# Fitting a minibinder to a stress-response barrel protein

How can a binder cover nonpolar side chains that lie among charged ones? Burying hydrocarbon is generally favorable, but taking water away from a charge is costly unless a partner compensates. A largely helical site on the stress-response A/B barrel domain-containing protein from Pseudonocardia poses this problem, mixing valine, proline and phenylalanine with arginine and glutamate.

Target sequence: MLSHTVLFRLRRPFDDEQRAEFVAALRTFAAEAPLTAGPMTVTVNLGVRDPANARFADAALSATFTDAETFTSYLKHPRHQVLATEVLEPACASWLSLQAEVS

Starting minibinder, 93 residues: SREEKLKKILEILKENAKELIKKYKKSEKAKEKLKEYYELLEEILESKEFLKLSFPYLNALSVFVEKIEELSDEEVEKKIKELKEEYEKYKKR

Predicted structure:
Amino acid sequence: MLSHTVLFRLRRPFDDEQRAEFVAALRTFAAEAPLTAGPMTVTVNLGVRDPANARFADAALSATFTDAETFTSYLKHPRHQVLATEVLEPACASWLSLQAEVS
Amino acid sequence: SREEKLKKILEILKENAKELIKKYKKSEKAKEKLKEYYELLEEILESKEFLKLSFPYLNALSVFVEKIEELSDEEVEKKIKELKEEYEKYKKR
């Protein structure tokens, strides 16, 4: 099993409406996320620490995949490509992605 | 570019629909709606209206061809109708 987590940092400045729109797009994608071995989780920064600090992400996607081959297919999937092109690239200043083995 | 990326994505959906039409055996009614979906994608690509499409709509276009084999004939008919009606709104904008 492969665990995939990606942390997003939005372009500054943004308002509550822009944040809500971004999160809604993530939830739309995650509701029927392709090729996952279970649900895809959307999480949002609580703001416990100062979100202006570049070390903190604004939101994240998490999911598991059967294996690396399935994850590679996920990256190439047209719905992932739509998400990247229409949501992630316009809204995000940066992101960090991690793929880890799940025991 | 955004235009090139979106065009490639829509071409992939169109090719997926074309391949599915060749082997679709569950229902002649649903197969006919899949052909309508293919024609819708051709119209979108030719008009370049795809640059106006929202993320939820683009996501729904992809979901249709991915899930059509899991849908009843009534669900297929409803969803293709919704996709066409939503596209008409973009043409008027």

All structures and binding outcomes here are computational predictions, and none comes from an assay. Every replacement is in the binder, which meets the target through its helices 1 and 4. Each design is made from, and compared with, the current lead, meaning the best design so far.

## Helix 4 beside the target's Arg79

Problem: What does Ser62Ala, which removes a hydroxyl from helix 4, do to the starting design?

Solution: Predicted binding is essentially unchanged. Alanine rests against the target's Arg79 as serine does, although the binder's Glu66 loses its packing against the target's His77 and Arg79. The hydroxyl seems dispensable in this setting. The starting design remains the current lead.

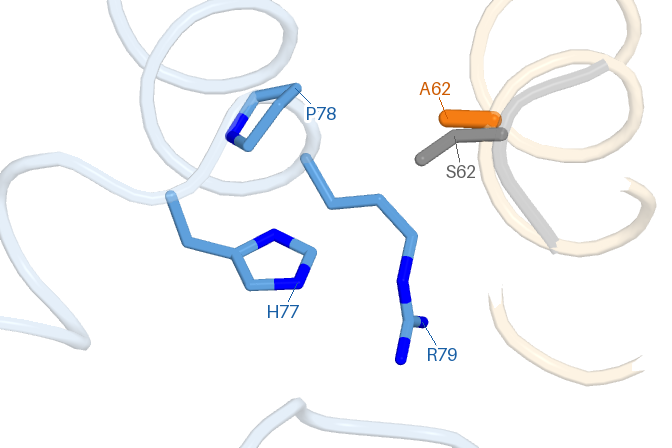
Ser62Ala beside the target's His77, Pro78 and Arg79, with the old side chain gray, the new one orange and target residues blue. These views use one predicted model apiece and draw its polar contacts as dashes; the discussion ignores those that don't recur across predictions.

Problem: How does the binder fare with Ile12Thr in helix 1 and Asn59Leu in helix 4?

Solution: The pair is predicted to improve binding. Asn59 only grazes the target's Thr28, Phe29 and Arg79, whereas leucine settles against Thr28, Arg79 and Val82. The smaller Thr12 gives up most of isoleucine's contact with the target's Pro78. This design alone cannot separate the two effects, and both replacements enter the current lead.

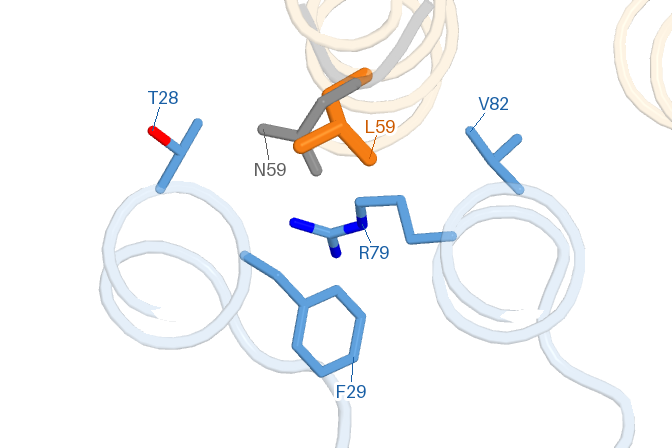
Asn59Leu among the target's Thr28, Phe29, Arg79 and Val82.

Problem: What happens when Leu59Asn restores the amide while Thr12 stays?

Solution: This is expected to reduce affinity sharply. Asparagine loses the target's Val82 and only brushes Thr28 and Arg79. The comparison isolates position 59, where leucine probably suits the nonpolar surface formed by valine, threonine's methyl group and arginine's hydrocarbon stem. The current lead keeps Leu59.

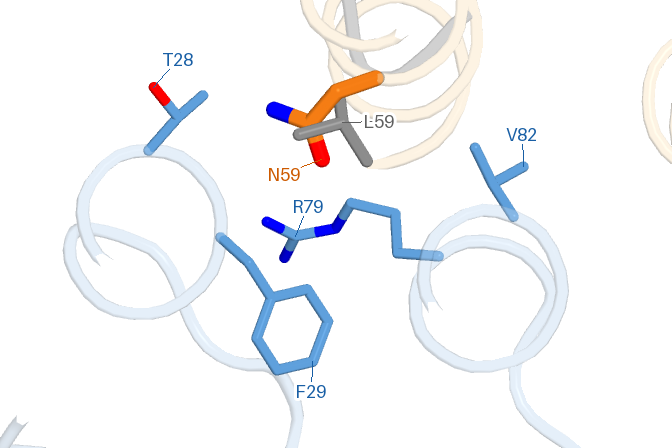
Leu59Asn with the target's Thr28, Phe29, Arg79 and Val82.

## Both helices along the target's Pro78 to Glu86

Problem: What follows from Ile9Leu in helix 1 together with Tyr57Phe in helix 4?

Solution: The combination is predicted to impair binding. Ile9 lies against the target's Gln81 and Val82, and leucine trades Gln81 for Pro78. Neither ring at position 57 makes lasting contact with the target. Although the binder's Phe55 gains contact with the target's Phe29, neither replacement is kept.

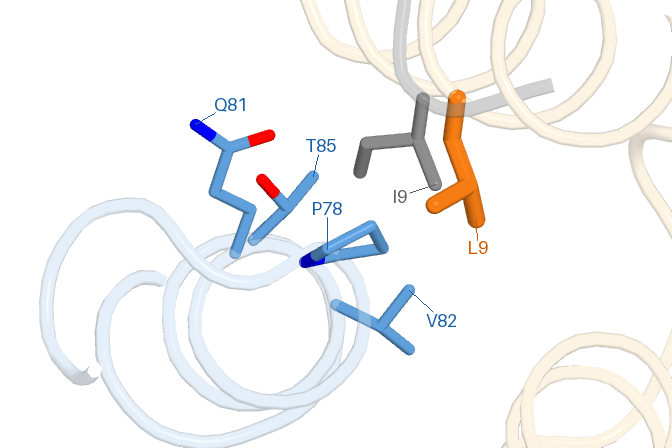
Ile9Leu near the target's Pro78, Gln81, Val82 and Thr85.

Problem: Arg2Gln in helix 1 and Glu66Leu in helix 4 each remove a charge. What is their joint effect?

Solution: They are expected to reduce affinity greatly. In the current lead, Arg2 forms a salt bridge with the target's Glu86, and Glu66 forms one with the target's Arg79. The new design cannot be placed reliably on the target. Lost charge pairing is a plausible cause, but neither replacement can be singled out, and both are dropped.

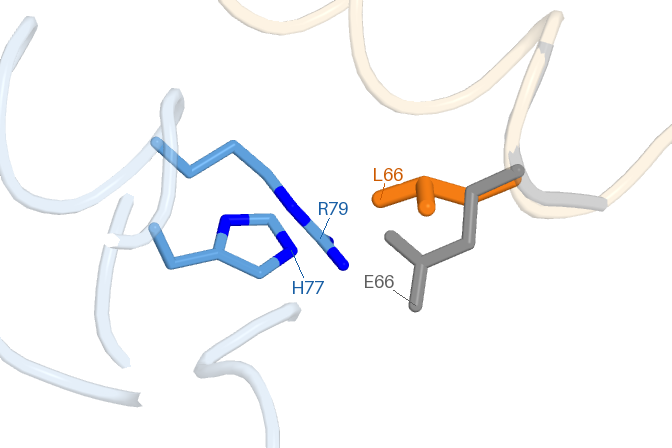
Glu66Leu, laid onto the earlier design's pose, beside the target's His77 and Arg79.

Problem: What does Ile9Leu do by itself?

Solution: It is predicted to impair binding severely. Again the side chain keeps the target's Val82 and shifts from Gln81 to Pro78. The two residues are isomers, so the difference may lie in where they branch, though the contacts do not explain so large an effect. Ile9 stays.

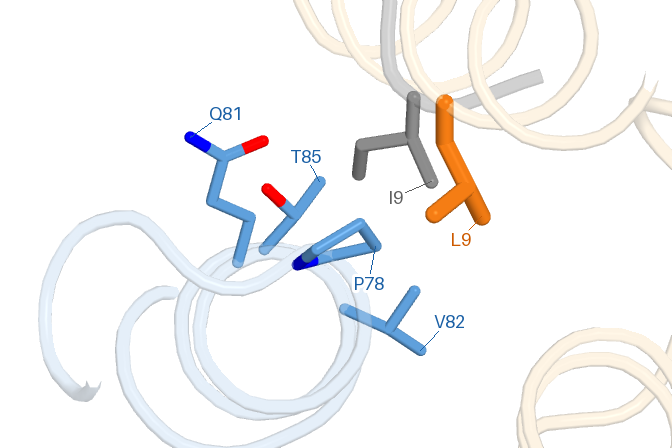
Ile9Leu facing the target's Pro78, Gln81, Val82 and Thr85.

Problem: How does Ser62Gln, a longer polar side chain on helix 4, affect the design?

Solution: It is expected to reduce affinity substantially. Glutamine retains contact with the target's Arg79, reaches Val82 and hydrogen-bonds to the backbone of Pro78. The binder's Arg2 and Phe55 also gain packing. However, its Ile9, Leu13 and Leu59 lose the target's Gln81, Pro78 and Val82, respectively, and its Lys67 comes near the like charge of Arg79. The extra length apparently disturbs the surrounding fit, so Ser62 remains.

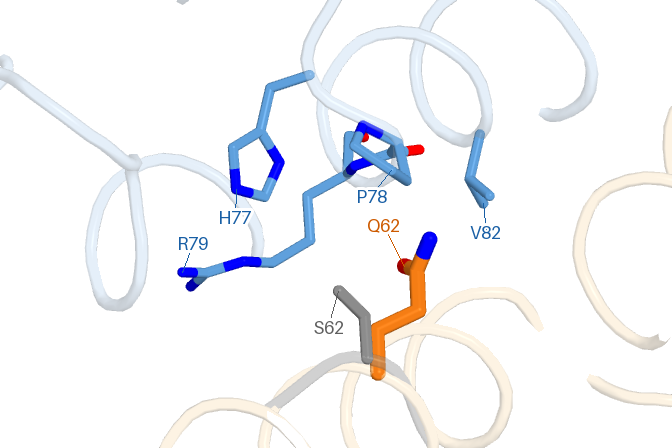
Ser62Gln with the target's His77, Pro78, Arg79 and Val82.

Problem: What comes of introducing rings with Leu6His in helix 1 and Val63Trp in helix 4?

Solution: Together they are predicted to impair binding greatly. Leu6 normally leans on the target's Glu86, and Val63 on the target's Glu32 and Arg79. With the rings present, no dependable bound arrangement emerges. Either might fit poorly, and neither is carried forward.

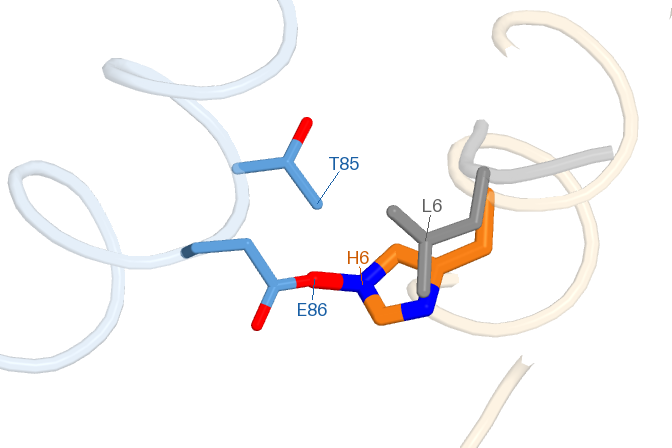
Leu6His beside the target's Thr85 and Glu86.

Problem: What if Leu6Ala alone shortens that helix 1 side chain?

Solution: This is expected to reduce affinity steeply, and the binder's placement is again uncertain. Leucine's contact with the target's Glu86 may help seat helix 1, or leucine may support the binder's own fold. Leu6 is retained.

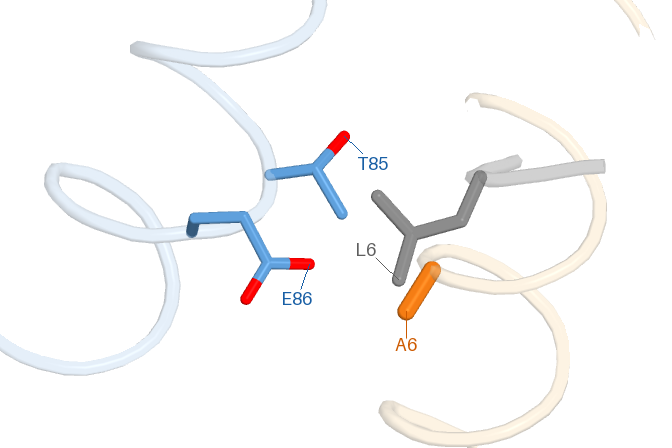
Leu6Ala beside the target's Thr85 and Glu86.

Problem: How do two acidic replacements fare, Ile9Glu in helix 1 and Lys78Glu in helix 5?

Solution: Expected affinity stays about level. Glu9 keeps the target's Gln81 and Val82 and adds Pro78, perhaps using its hydrocarbon stem, while binder position 78 has no persistent target contact either way. The binder's Arg2 and Phe55 gain packing, but its Leu59 loses the target's Val82. Position 9 thus appears to tolerate a charge, at least in this pairing. The current lead is unchanged.

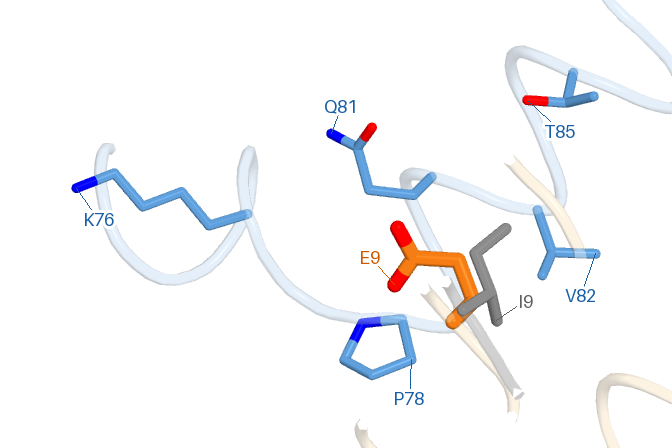
Ile9Glu among the target's Lys76, Pro78, Gln81, Val82 and Thr85.

## Around the target's Val82 and the charged edges

Problem: What is the effect of Leu58Tyr and Val63Asp, both on helix 4?

Solution: The pair is expected to enhance affinity. Leu58 touches the target's Val82 and Glu86, whereas tyrosine keeps only Val82. Asp63 gives up valine's contact with the target's Glu32 but stays against Arg79 and forms a salt bridge to it, as the binder's Glu66 loses its own. The bridge has therefore moved, and credit for the gain cannot be assigned. Both replacements join the current lead.

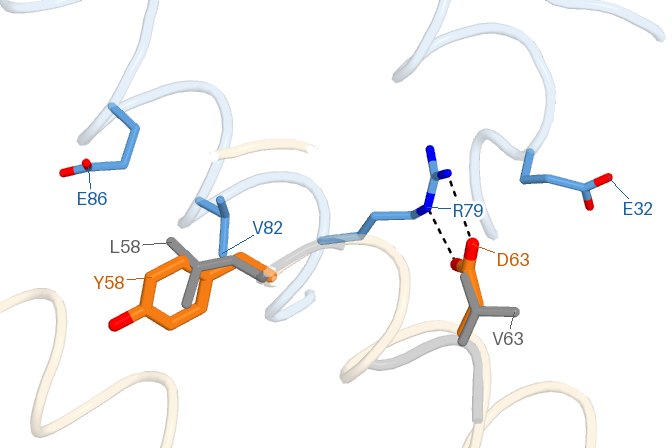
Val63Asp and Leu58Tyr with the target's Glu32, Arg79, Val82 and Glu86.

Problem: Glu66Asp keeps the charge but removes a methylene group. What results?

Solution: It is predicted to improve binding. Both acids hydrogen-bond to the target's His77, so the contacts leave the gain unexplained. One possibility is that a shorter side chain sacrifices less freedom when held in place. Asp66 is carried forward.

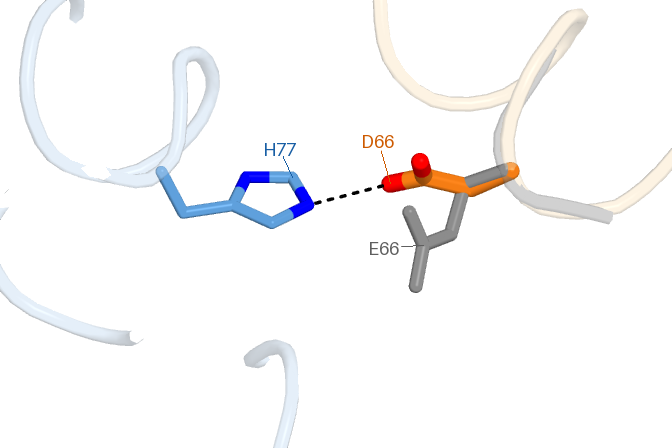
Glu66Asp next to the target's His77.

Problem: What do Arg2Gln and Leu6Tyr do at the beginning of helix 1?

Solution: They are expected to reduce affinity drastically. In the current lead, Arg2 pairs with the target's Glu86, while Leu6 covers the target's Thr85 and Glu86. The new design yields no trustworthy complex, so its contacts are unknown. Lost charge, added bulk or both could be responsible, and the pair is set aside.

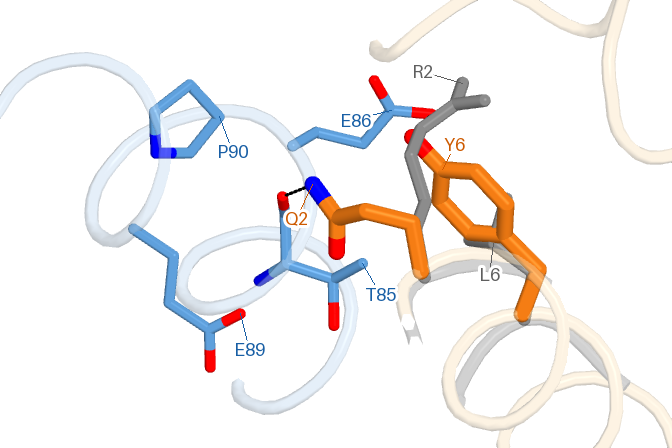
Leu6Tyr and Arg2Gln near the target's Thr85, Glu86, Glu89 and Pro90.

Problem: With Tyr58 and Asp66 in place, what does the reversal Asp63Val do?

Solution: It is predicted to improve binding. Valine exchanges the salt bridge to the target's Arg79 for packing against both Glu32 and Arg79. The binder's Ser62 gains a hydrogen bond to Arg79, and its Phe55 and Leu59 reach the target's Phe29, though Leu59 leaves Val82. Close packing seems worth more here than an ion pair, which must pay for shedding water. This also hints that Tyr58 drove the earlier paired gain, although position 66 has since changed. Val63 returns to the current lead.

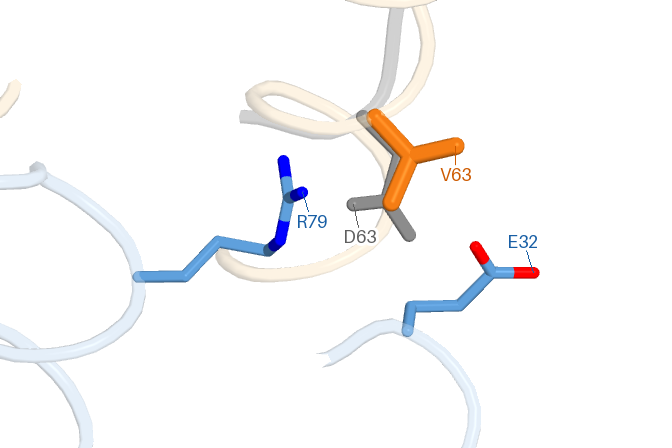
Asp63Val with the target's Glu32 and Arg79.

Problem: How do the conservative helix 1 replacements Arg2Lys and Thr12Ser fare?

Solution: They are predicted to impair binding. Lysine preserves the salt bridge with the target's Glu86, but serine scarcely reaches the target's Pro78, on which Thr12 now rests. Either the missing methyl group or the different shape of the positive charge could matter. Neither replacement is adopted.

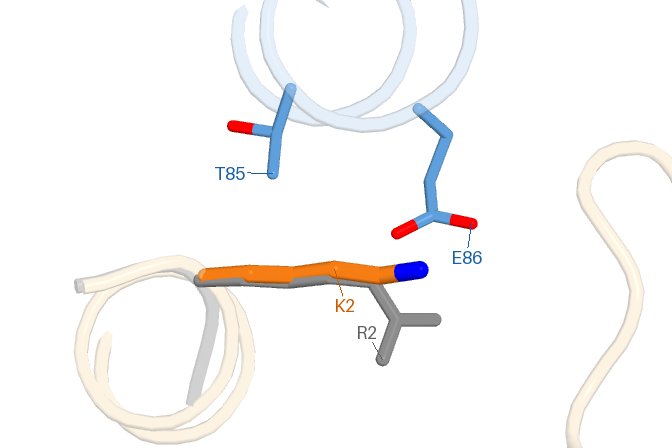
Arg2Lys beside the target's Thr85 and Glu86.

Problem: What does Ser62Gln do now that its helix 4 neighbors have changed?

Solution: It is again expected to reduce affinity sharply. Glutamine still touches the target's Arg79, but swaps serine's hydrogen bonding with that residue for a bond to the Pro78 backbone. Although the binder's Arg2 and Phe55 gain packing, its Thr12 and Leu13 lose the target's Pro78, and its Lys5 loses the target's Thr85. Both glutamine designs suggest that length here unsettles helix 1. Ser62 stays.

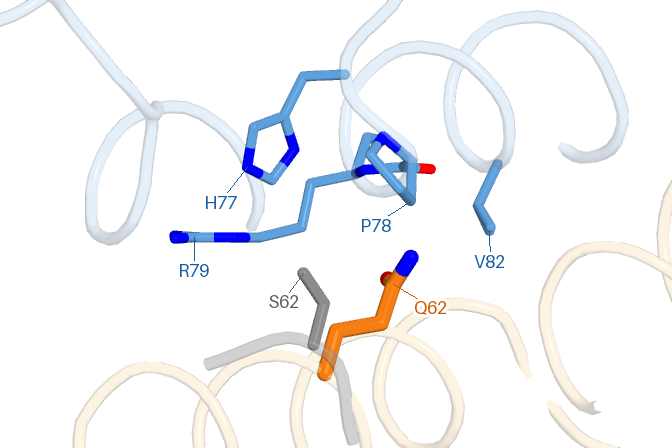
Ser62Gln among the target's His77, Pro78, Arg79 and Val82.

## The whole interface

The best design overall carries Ile12Thr, Leu58Tyr, Asn59Leu and Glu66Asp. Together they are predicted to improve binding greatly over the start, and the interface is modelled with confidence.

Final sequence: SREEKLKKILETLKENAKELIKKYKKSEKAKEKLKEYYELLEEILESKEFLKLSFPYYLALSVFVDKIEELSDEEVEKKIKELKEEYEKYKKR

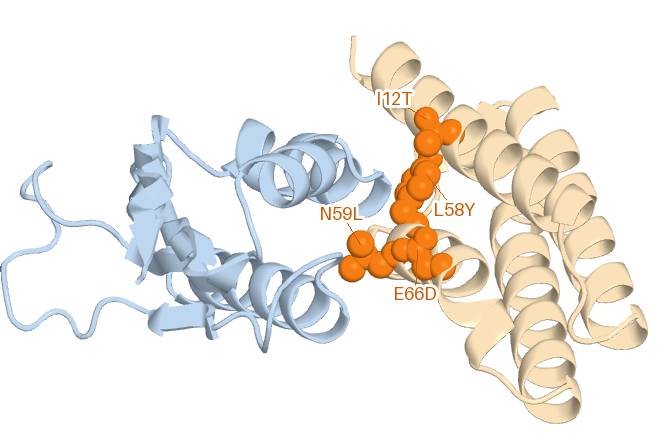
The final complex, with the target pale blue, the binder pale orange and side chains that differ from the start shown as orange spheres.

The predictions favor a nonpolar center on binder helix 4. Phe55, never replaced, lies among the target's Ala25, Phe29, Val82, Leu83 and Val87, with the binder's Tyr58 and Leu59 alongside. Around the target's Arg79, they favor a small residue at binder position 62, valine at 63 and aspartate at 66, which also reaches the target's His77. The binder's Lys67 pairs with the target's Glu32.

On helix 1, they favor leucine at 6 and isoleucine over leucine at 9, with Thr12 and Leu13 covering the target's Pro78. Positive side chains at 2 and 5 meet the target's Glu86 and Glu89, though neither is tested alone.

The predictions argue against asparagine at 59, glutamine at 62 and alanine at 6. Rings at 6 and a neutral residue at 2 are also suspect, but only on evidence from paired replacements. At this site, a new polar bond appears to be a poor trade when it costs the packing around it.